Side-chain changes in a minibinder for ribosomal protein bL28

The target is large ribosomal subunit protein bL28 from Rickettsia typhi: MSRKCELTGVSVLYGNNVSHSQRKTRRRFEPNLRSVKFRSDITDEVYRLSVNARCIRSVEKAGGFDEYILKANNDVLSSTARAIKQKIIDIKAVESL

The starting binder has 63 residues: QRRRELSPEDRRDIRELKAFLREFYKENMGADGPDSEEARAEYRAIIDEVAARIRARRARRAQ

Backbone model:
Amino acid sequence: MSRKCELTGVSVLYGNNVSHSQRKTRRRFEPNLRSVKFRSDITDEVYRLSVNARCIRSVEKAGGFDEYILKANNDVLSSTARAIKQKIIDIKAVESL
Amino acid sequence: QRRRELSPEDRRDIRELKAFLREFYKENMGADGPDSEEARAEYRAIIDEVAARIRARRARRAQ
Repeated sequence: MSRKCELTGVSVLYGNNVSHSQRKTRRRFEPNLRSVKFRSDITDEVYRLSVNARCIRSVEKAGGFDEYILKANNDVLSSTARAIKQKIIDIKAVESL
Repeated sequence: QRRRELSPEDRRDIRELKAFLREFYKENMGADGPDSEEARAEYRAIIDEVAARIRARRARRAQ
């Protein structure tokens, strides 16, 4: 049962794989996820995504959802975000003909 | 210099493309997006068709 940011795909991070001799329920470094609506003017959709709070600020800094996702490296995007990005790329290409 | 402007027909085709893709992803996406070869081929064919229509119109307007 892993929870991850639907934009970046960040999962629970164990920095180094230290041997866990105790497997008890404890706080892990789970991302704080919030349900956020992101509007794409390119696809004409609103996407409700569960995202890390840091992602919200990153999107704002980039100037919007479309700008953020187009600049992001695919390596850091979730599979959901990559699918959205591809749609954005293809629609932009058609609009630019 | 002037930016290219989409014709009303171009905008309609793009609007219909967006609506189709919205439905396509709902039908062909679980958590991870389109994952079959058939789905990817269909996606690509639809994009190419709309692009071809827009290109044909632009060629006619340029004359």

All structures and outcomes here are computed predictions, and none has been tested by experiment.

The binder's two helices lie against the target's last helix, around Lys87, Asp90, Ile91, Val94 and Glu95. The first binder helix also reaches the target's Ile42 to Glu45 stretch, while the second meets its terminal Leu97. Each mutant is built on and compared with the parent, meaning the best design so far. Below, residues belong to the binder unless marked as the target's.

Mutant 1. Lys18Trp + Ala51Val + Arg55Leu. Lys18 forms salt bridges with target Asp44 and Glu95, hydrogen-bonds to the backbone of target Ile42 and rests on target Ile91. Ala51 grazes target Val94 and Leu97, and Arg55 lies against the latter. Computed against the parent, the set is strongly negative for binding. No reliable bound structure emerges. Tryptophan cannot replace lysine's charge between two acids, a likely cost, though the other substitutions may contribute.

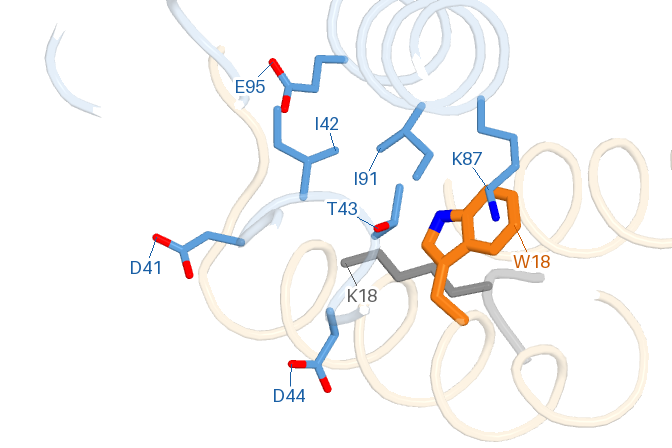
Lys18Trp near target Ile42, Asp44, Ile91 and Glu95, with the old side chain gray, the new one orange and target residues blue. These views use one predicted model apiece and draw its polar contacts as dashes; some don't hold up in repeat predictions, and the text doesn't count them.

Mutant 2. Arg4Glu + Ile14Leu + Arg55Tyr. Arg4, in the opening loop, hydrogen-bonds to the backbone of target Ser96. Ile14 sits against target Val94 and Glu95, and Arg55 against target Leu97. The prediction flags a possible affinity loss. Leu14 and Tyr55 keep the same partners, but Glu4 finds none. Leu6 also leaves target Glu95, while Tyr25 gains target Ala83. An acid near the target's acidic end may loosen the loop.

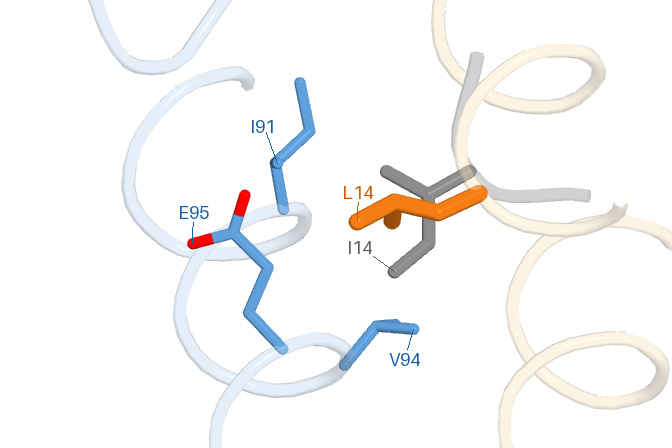
Ile14Leu beside target Ile91, Val94 and Glu95.

Mutant 3. Asp32Arg + Ile47Ala. Asp32, in the loop between the helices, just brushes target Ser79, and Ile47 in the second helix leans on target Asp90. Set against the parent, this mutant's predicted binding is far inferior. It cannot be placed on the target with confidence. Alanine may leave a gap in the packing, or the reversed charge may disturb the loop.

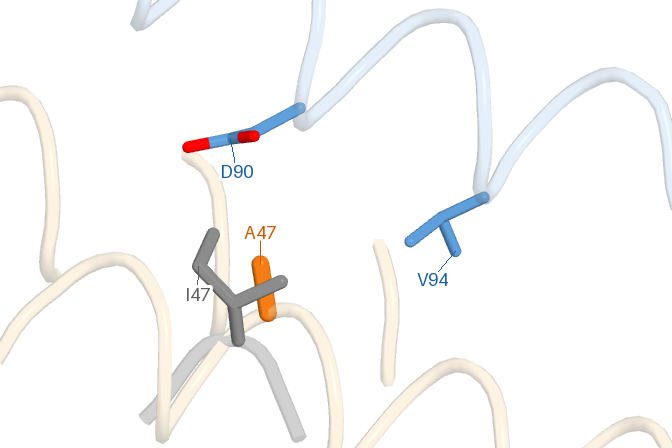
Ile47Ala with target Asp90 and Val94.

Mutant 4. Leu6Lys + Ala51Ile. Leu6 in the opening loop touches target Glu95, while Ala51 scarcely reaches target Val94 and Leu97. In this binder, the pair is predicted to reduce binding sharply. Yet Lys6 keeps its contact and adds a hydrogen bond to the backbone of target Glu95, Ile51 meets both hydrophobic neighbors, and Leu17 gains target Val94. The contacts do not explain the loss.

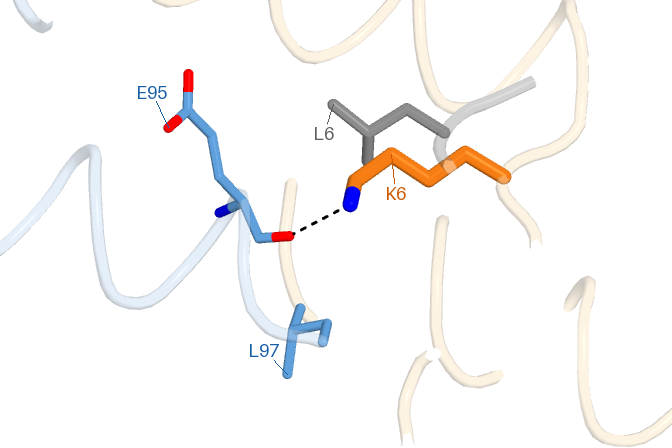
Leu6Lys near target Glu95 and Leu97.

Mutant 5. Arg4Val + Arg22Lys + Tyr43Asn. Arg4 and Arg22 hydrogen-bond to the target backbone at Ser96 and Asp44 respectively, and Arg22 also touches target Glu45. Tyr43 lies against target Asp90 and hydrogen-bonds to it. The computed effect on binding is heavily negative, with no dependable bound arrangement. All three replacements are shorter, so the original hydrogen bonds may be out of reach or, for valine, impossible.

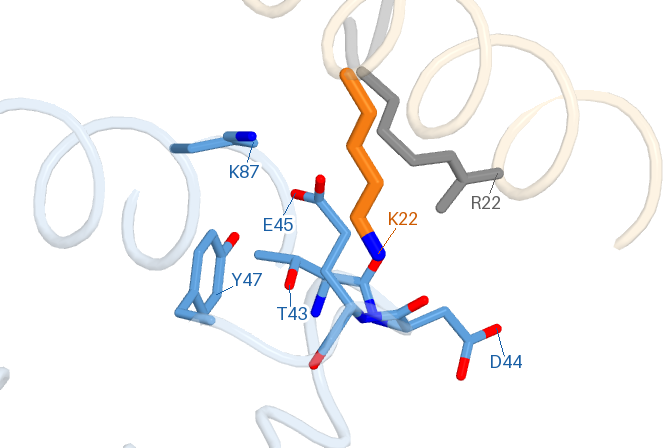
Arg22Lys, with the mutant overlaid on the parent's pose, near target Asp44, Glu45 and Tyr47.

Mutant 6. Lys18Arg + Leu21Phe + Ile54Met. Lys18 bridges target Asp44 and Glu95, Leu21 on the same helix touches target Lys87, and Ile54 touches target Leu97. A possible drop in affinity is predicted. Arg18 keeps the bonds to target Ile42 and Glu95, but merely rests against target Thr43 and Asp44 and leaves target Ile91. Phe21 spreads across target Lys87, Asp90 and Ile91, and Met54 shifts to target Val94. Asp32 gains target Ser79 as Leu6 loses target Glu95. The added packing may not repay a lost salt bridge and a looser hold on the target's end.

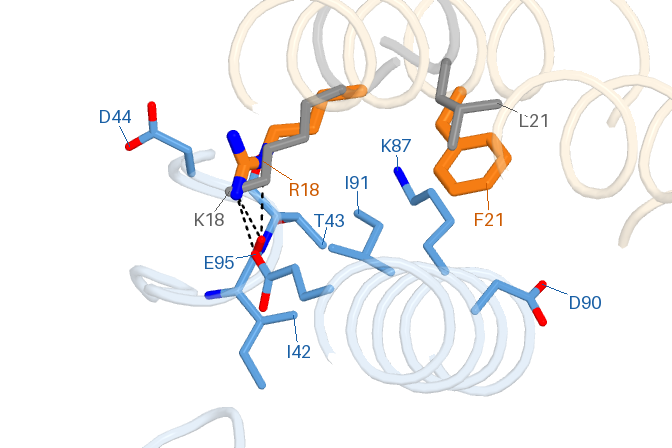
Lys18Arg + Leu21Phe among target Asp44, Lys87, Asp90, Ile91 and Glu95.

Mutant 7. Met29Ile + Ala31Gln + Ile54Val. In the connecting loop, Met29 has no lasting partner and Ala31 skims target Thr80. Ile54 rests on target Leu97. Compared with the parent, the mutant's modelled binding is inferior. Gln31 makes a backbone hydrogen bond to target Thr80, Ile29 stays unengaged and Val54 retains its partner. The contacts show no clear cause, though valine offers less hydrophobic surface.

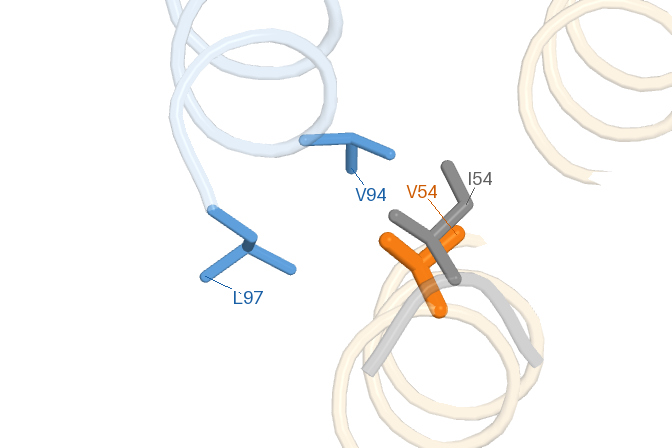
Ile54Val beside target Val94 and Leu97.

Mutant 8. Tyr25Ala + Asp32Tyr. Tyr25, late in the first helix, lies against target Lys87, and Asp32 grazes target Ser79. In this binder, the pair is expected to leave binding about the same, so the parent stays. Ala25 hardly reaches target Lys87 and Leu6 loses target Glu95, but Tyr32 settles against target Tyr47, Thr80 and Ile84. An aromatic ring gained in one place may offset one lost in another.

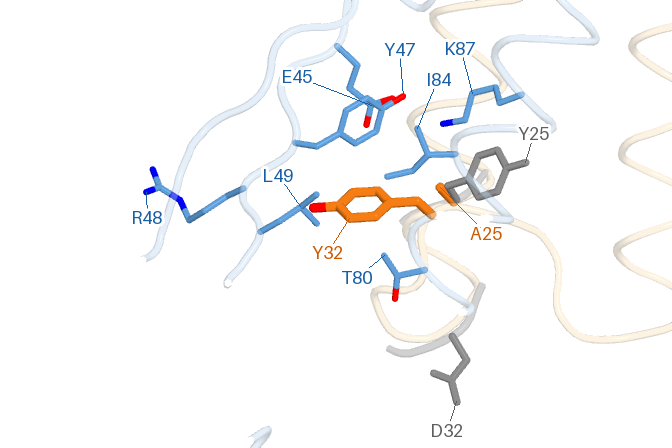
Tyr25Ala + Asp32Tyr, with the parent overlaid on the new pose, near target Tyr47, Thr80, Ile84 and Lys87.

Mutant 9. Ile14Val + Tyr43Phe + Arg55Val. Ile14 covers target Val94 and Glu95, Tyr43 hydrogen-bonds to target Asp90, and Arg55 touches target Leu97. Computed against the parent, the result is strongly negative for binding, and the binder's placement becomes uncertain. Phenylalanine lacks the hydroxyl that can donate to aspartate, and both valines shrink the packing surface. Together with mutant 5, this suggests a role for Tyr43 without isolating it.

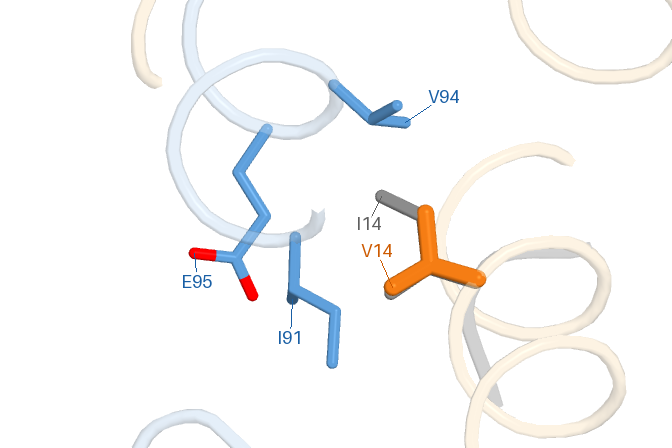
Ile14Val, with the mutant overlaid on the parent's pose, beside target Ile91, Val94 and Glu95.

Mutant 10. Arg4Asn + Lys18Asn + Ile47Lys. Arg4 bonds to the backbone of target Ser96, Lys18 pairs with target Asp44 and Glu95, and Ile47 rests on target Asp90. The prediction flags a possible large affinity loss. No convincing complex forms. Asparagine is short and neutral, so it probably cannot do the work of Lys18, and a charge at position 47 may disrupt packing despite the nearby acid.

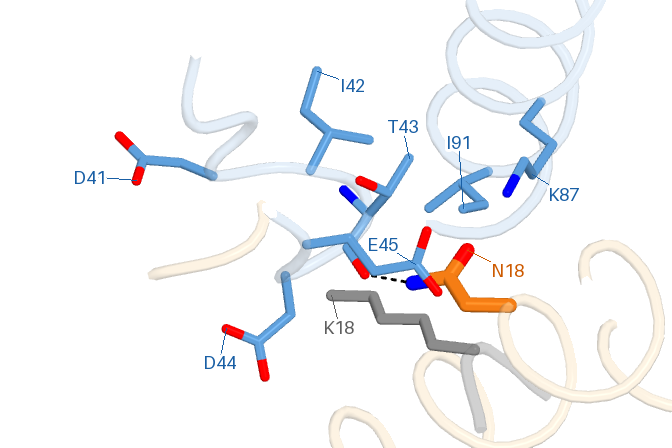
Lys18Asn near target Ile42, Asp44, Glu45 and Ile91.

Mutant 11. Leu21Met + Pro34Leu + Val50Thr. Leu21 touches target Lys87, Pro34 in the connecting loop has no stable partner, and Val50 skims target Val94. Set against the parent, this mutant's predicted binding is superior, and it becomes the new parent. Met21 reaches both target Lys87 and Ile91, while Leu34 and Thr50 add no contacts. Tyr25 gains target Ala83 and Met29 gains target Ser79. Flexible methionine may fit the target helix better, and removing proline may let the loop settle, but the credit cannot be divided.

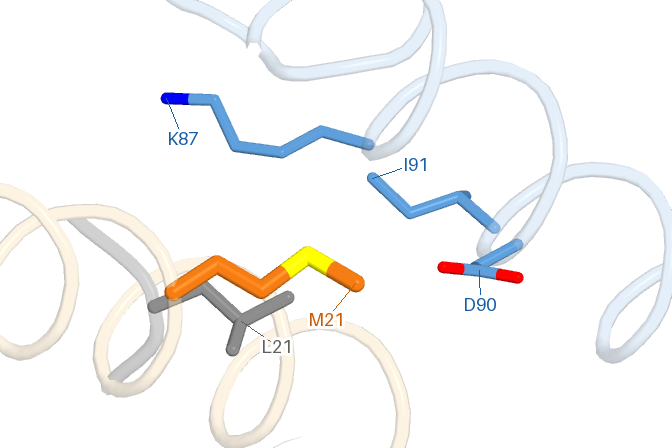
Leu21Met with target Lys87, Asp90 and Ile91.

Mutant 12. Ala31Asp + Arg58Lys. In the new parent, Ala31 makes a backbone hydrogen bond to target Ser79. Arg58, late in the second helix, lies against target Leu97 and bonds to its backbone. In this binder, the pair is predicted to boost binding, and both substitutions are carried forward. Both hydrogen bonds persist and Lys58 gives up the packing, so these contacts do not explain the gain. One possibility is that a more acidic loop suits nearby target Arg82.

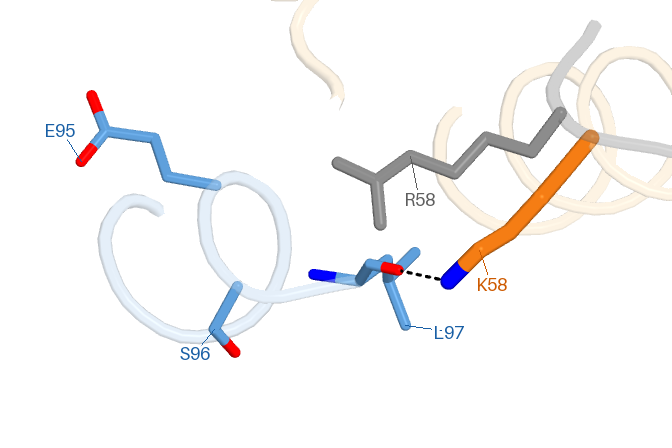
Arg58Lys near target Glu95, Ser96 and Leu97.

Mutant 13. Asp32Tyr + Arg55Met. Asp32 now forms a salt bridge with target Arg82, and Arg55 still touches target Leu97. Computed against the parent, the pair is negative for binding. Met55 keeps its partner, but Tyr32 only brushes target Ser79, without the packing it found in mutant 8. The likely cost is the salt bridge, which the earlier parent did not have to lose.

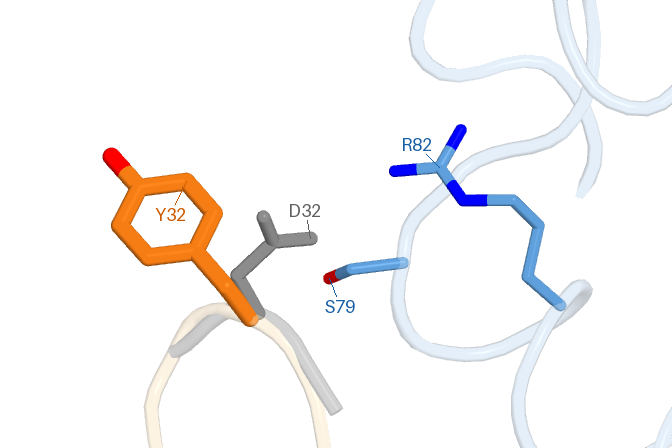
Asp32Tyr beside target Ser79 and Arg82.

Mutant 14. Glu23Arg + Arg55Met. Glu23 in the first helix makes no lasting target contact, while Arg55 rests on target Leu97. The prediction suggests little or no change in affinity, and the parent is kept. Arg23 remains unengaged and Met55 preserves the packing. Position 55 therefore seems not to need its charge, which points to Asp32Tyr as the main cost in mutant 13, unless Glu23Arg masks a loss here.

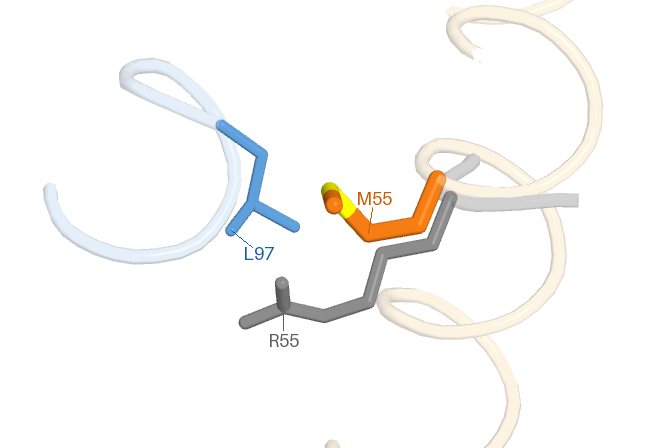
Arg55Met beside target Leu97.

Mutant 15. Lys18Val + Tyr25Gln. In this parent, Lys18 bonds to the backbone of target Ile42, pairs with target Asp44 and touches target Ile91. Tyr25 covers target Ala83 and Lys87. Against the parent, the mutant's modelled binding is far inferior. Val18 touches target Thr43 and Ile91 but makes neither polar link, and Gln25 trades the ring's packing for a hydrogen bond to target Lys87. Every mutant that replaces Lys18 fares worse, suggesting that its reach and charged tip matter, although it is never changed alone.

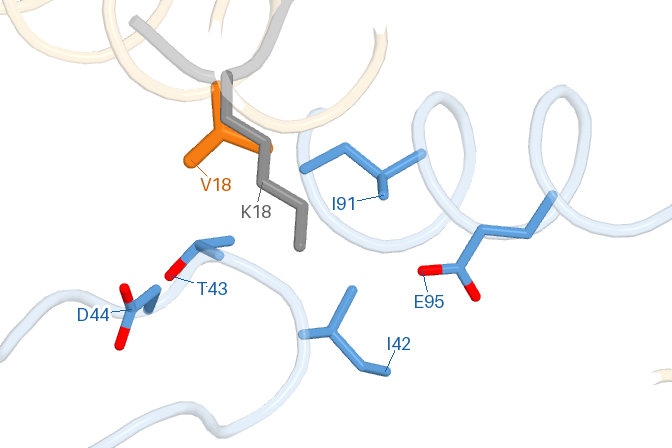
Lys18Val among target Ile42, Thr43, Asp44 and Ile91.

Mutant 16. Met29Ile + Ile54Met + Lys58Phe. Met29 now lies against target Ser79 and Ala83. Ile54 touches target Leu97, and Lys58 bonds to that residue's backbone. In this binder, the set is expected to reduce binding greatly. Ile29 and Phe58 lose steady contact, and Met54 again shifts to target Val94. The interface probably loosens at both ends.

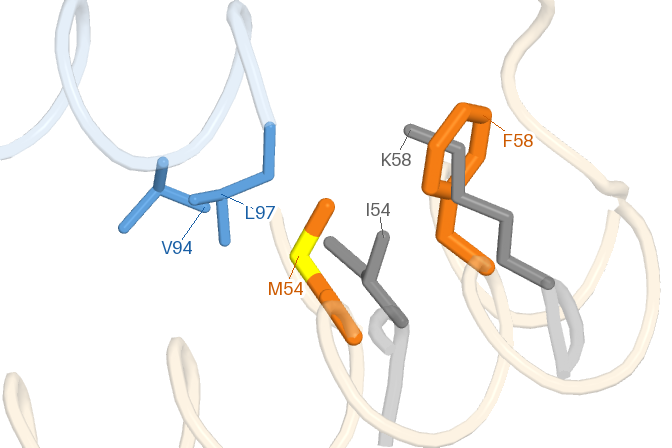
Ile54Met + Lys58Phe with target Val94 and Leu97.

The best design overall is mutant 12, which carries Leu21Met + Ala31Asp + Pro34Leu + Val50Thr + Arg58Lys. It has a confidently modelled interface and far better predicted binding than the start.

Its sequence is: QRRRELSPEDRRDIRELKAFMREFYKENMGDDGLDSEEARAEYRAIIDETAARIRARKARRAQ

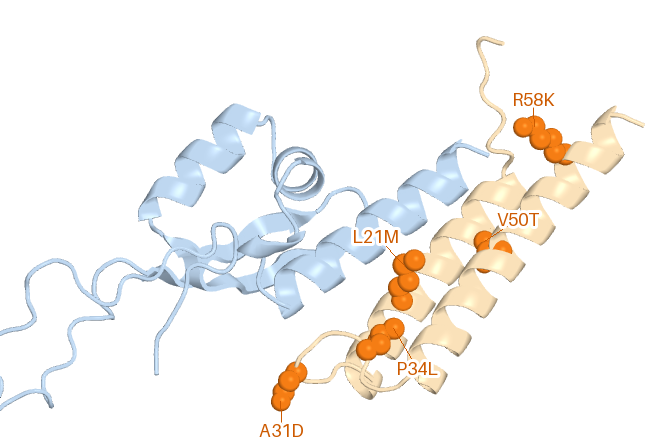
The final complex, with the target pale blue, the binder pale orange and side chains that differ from the start as orange spheres.

The predictions favor a binder that packs along the target's last helix and pairs with the charges around it. Because substitutions come in groups, each preference is an inference. In the first helix, they favor lysine at 18 to reach target Asp44 and the target Ile42 backbone. Around it, Ile14 covers target Val94 and Glu95, Met21 spans target Lys87 and Ile91, Arg22 meets target Glu45, and the Tyr25 ring lies on target Ala83 and Lys87.

In the connecting loop, they favor unbranched Met29 against target Ser79 and Ala83, and acids at 31 and 32, the latter paired with target Arg82. In the second helix, the Tyr43 hydroxyl and bulky Ile47 serve target Asp90. Target Leu97 is held by Ile54, a long side chain such as arginine or methionine at 55, and a hydrogen-bond donor such as lysine at 58.

The predictions argue against replacing Lys18, removing the Tyr43 hydroxyl, shrinking or charging Ile47, or pulling position 54 away from target Leu97. They also caution against adding bulk simply to make more contacts, since a mutant can touch more of this target and still be predicted to bind much less well.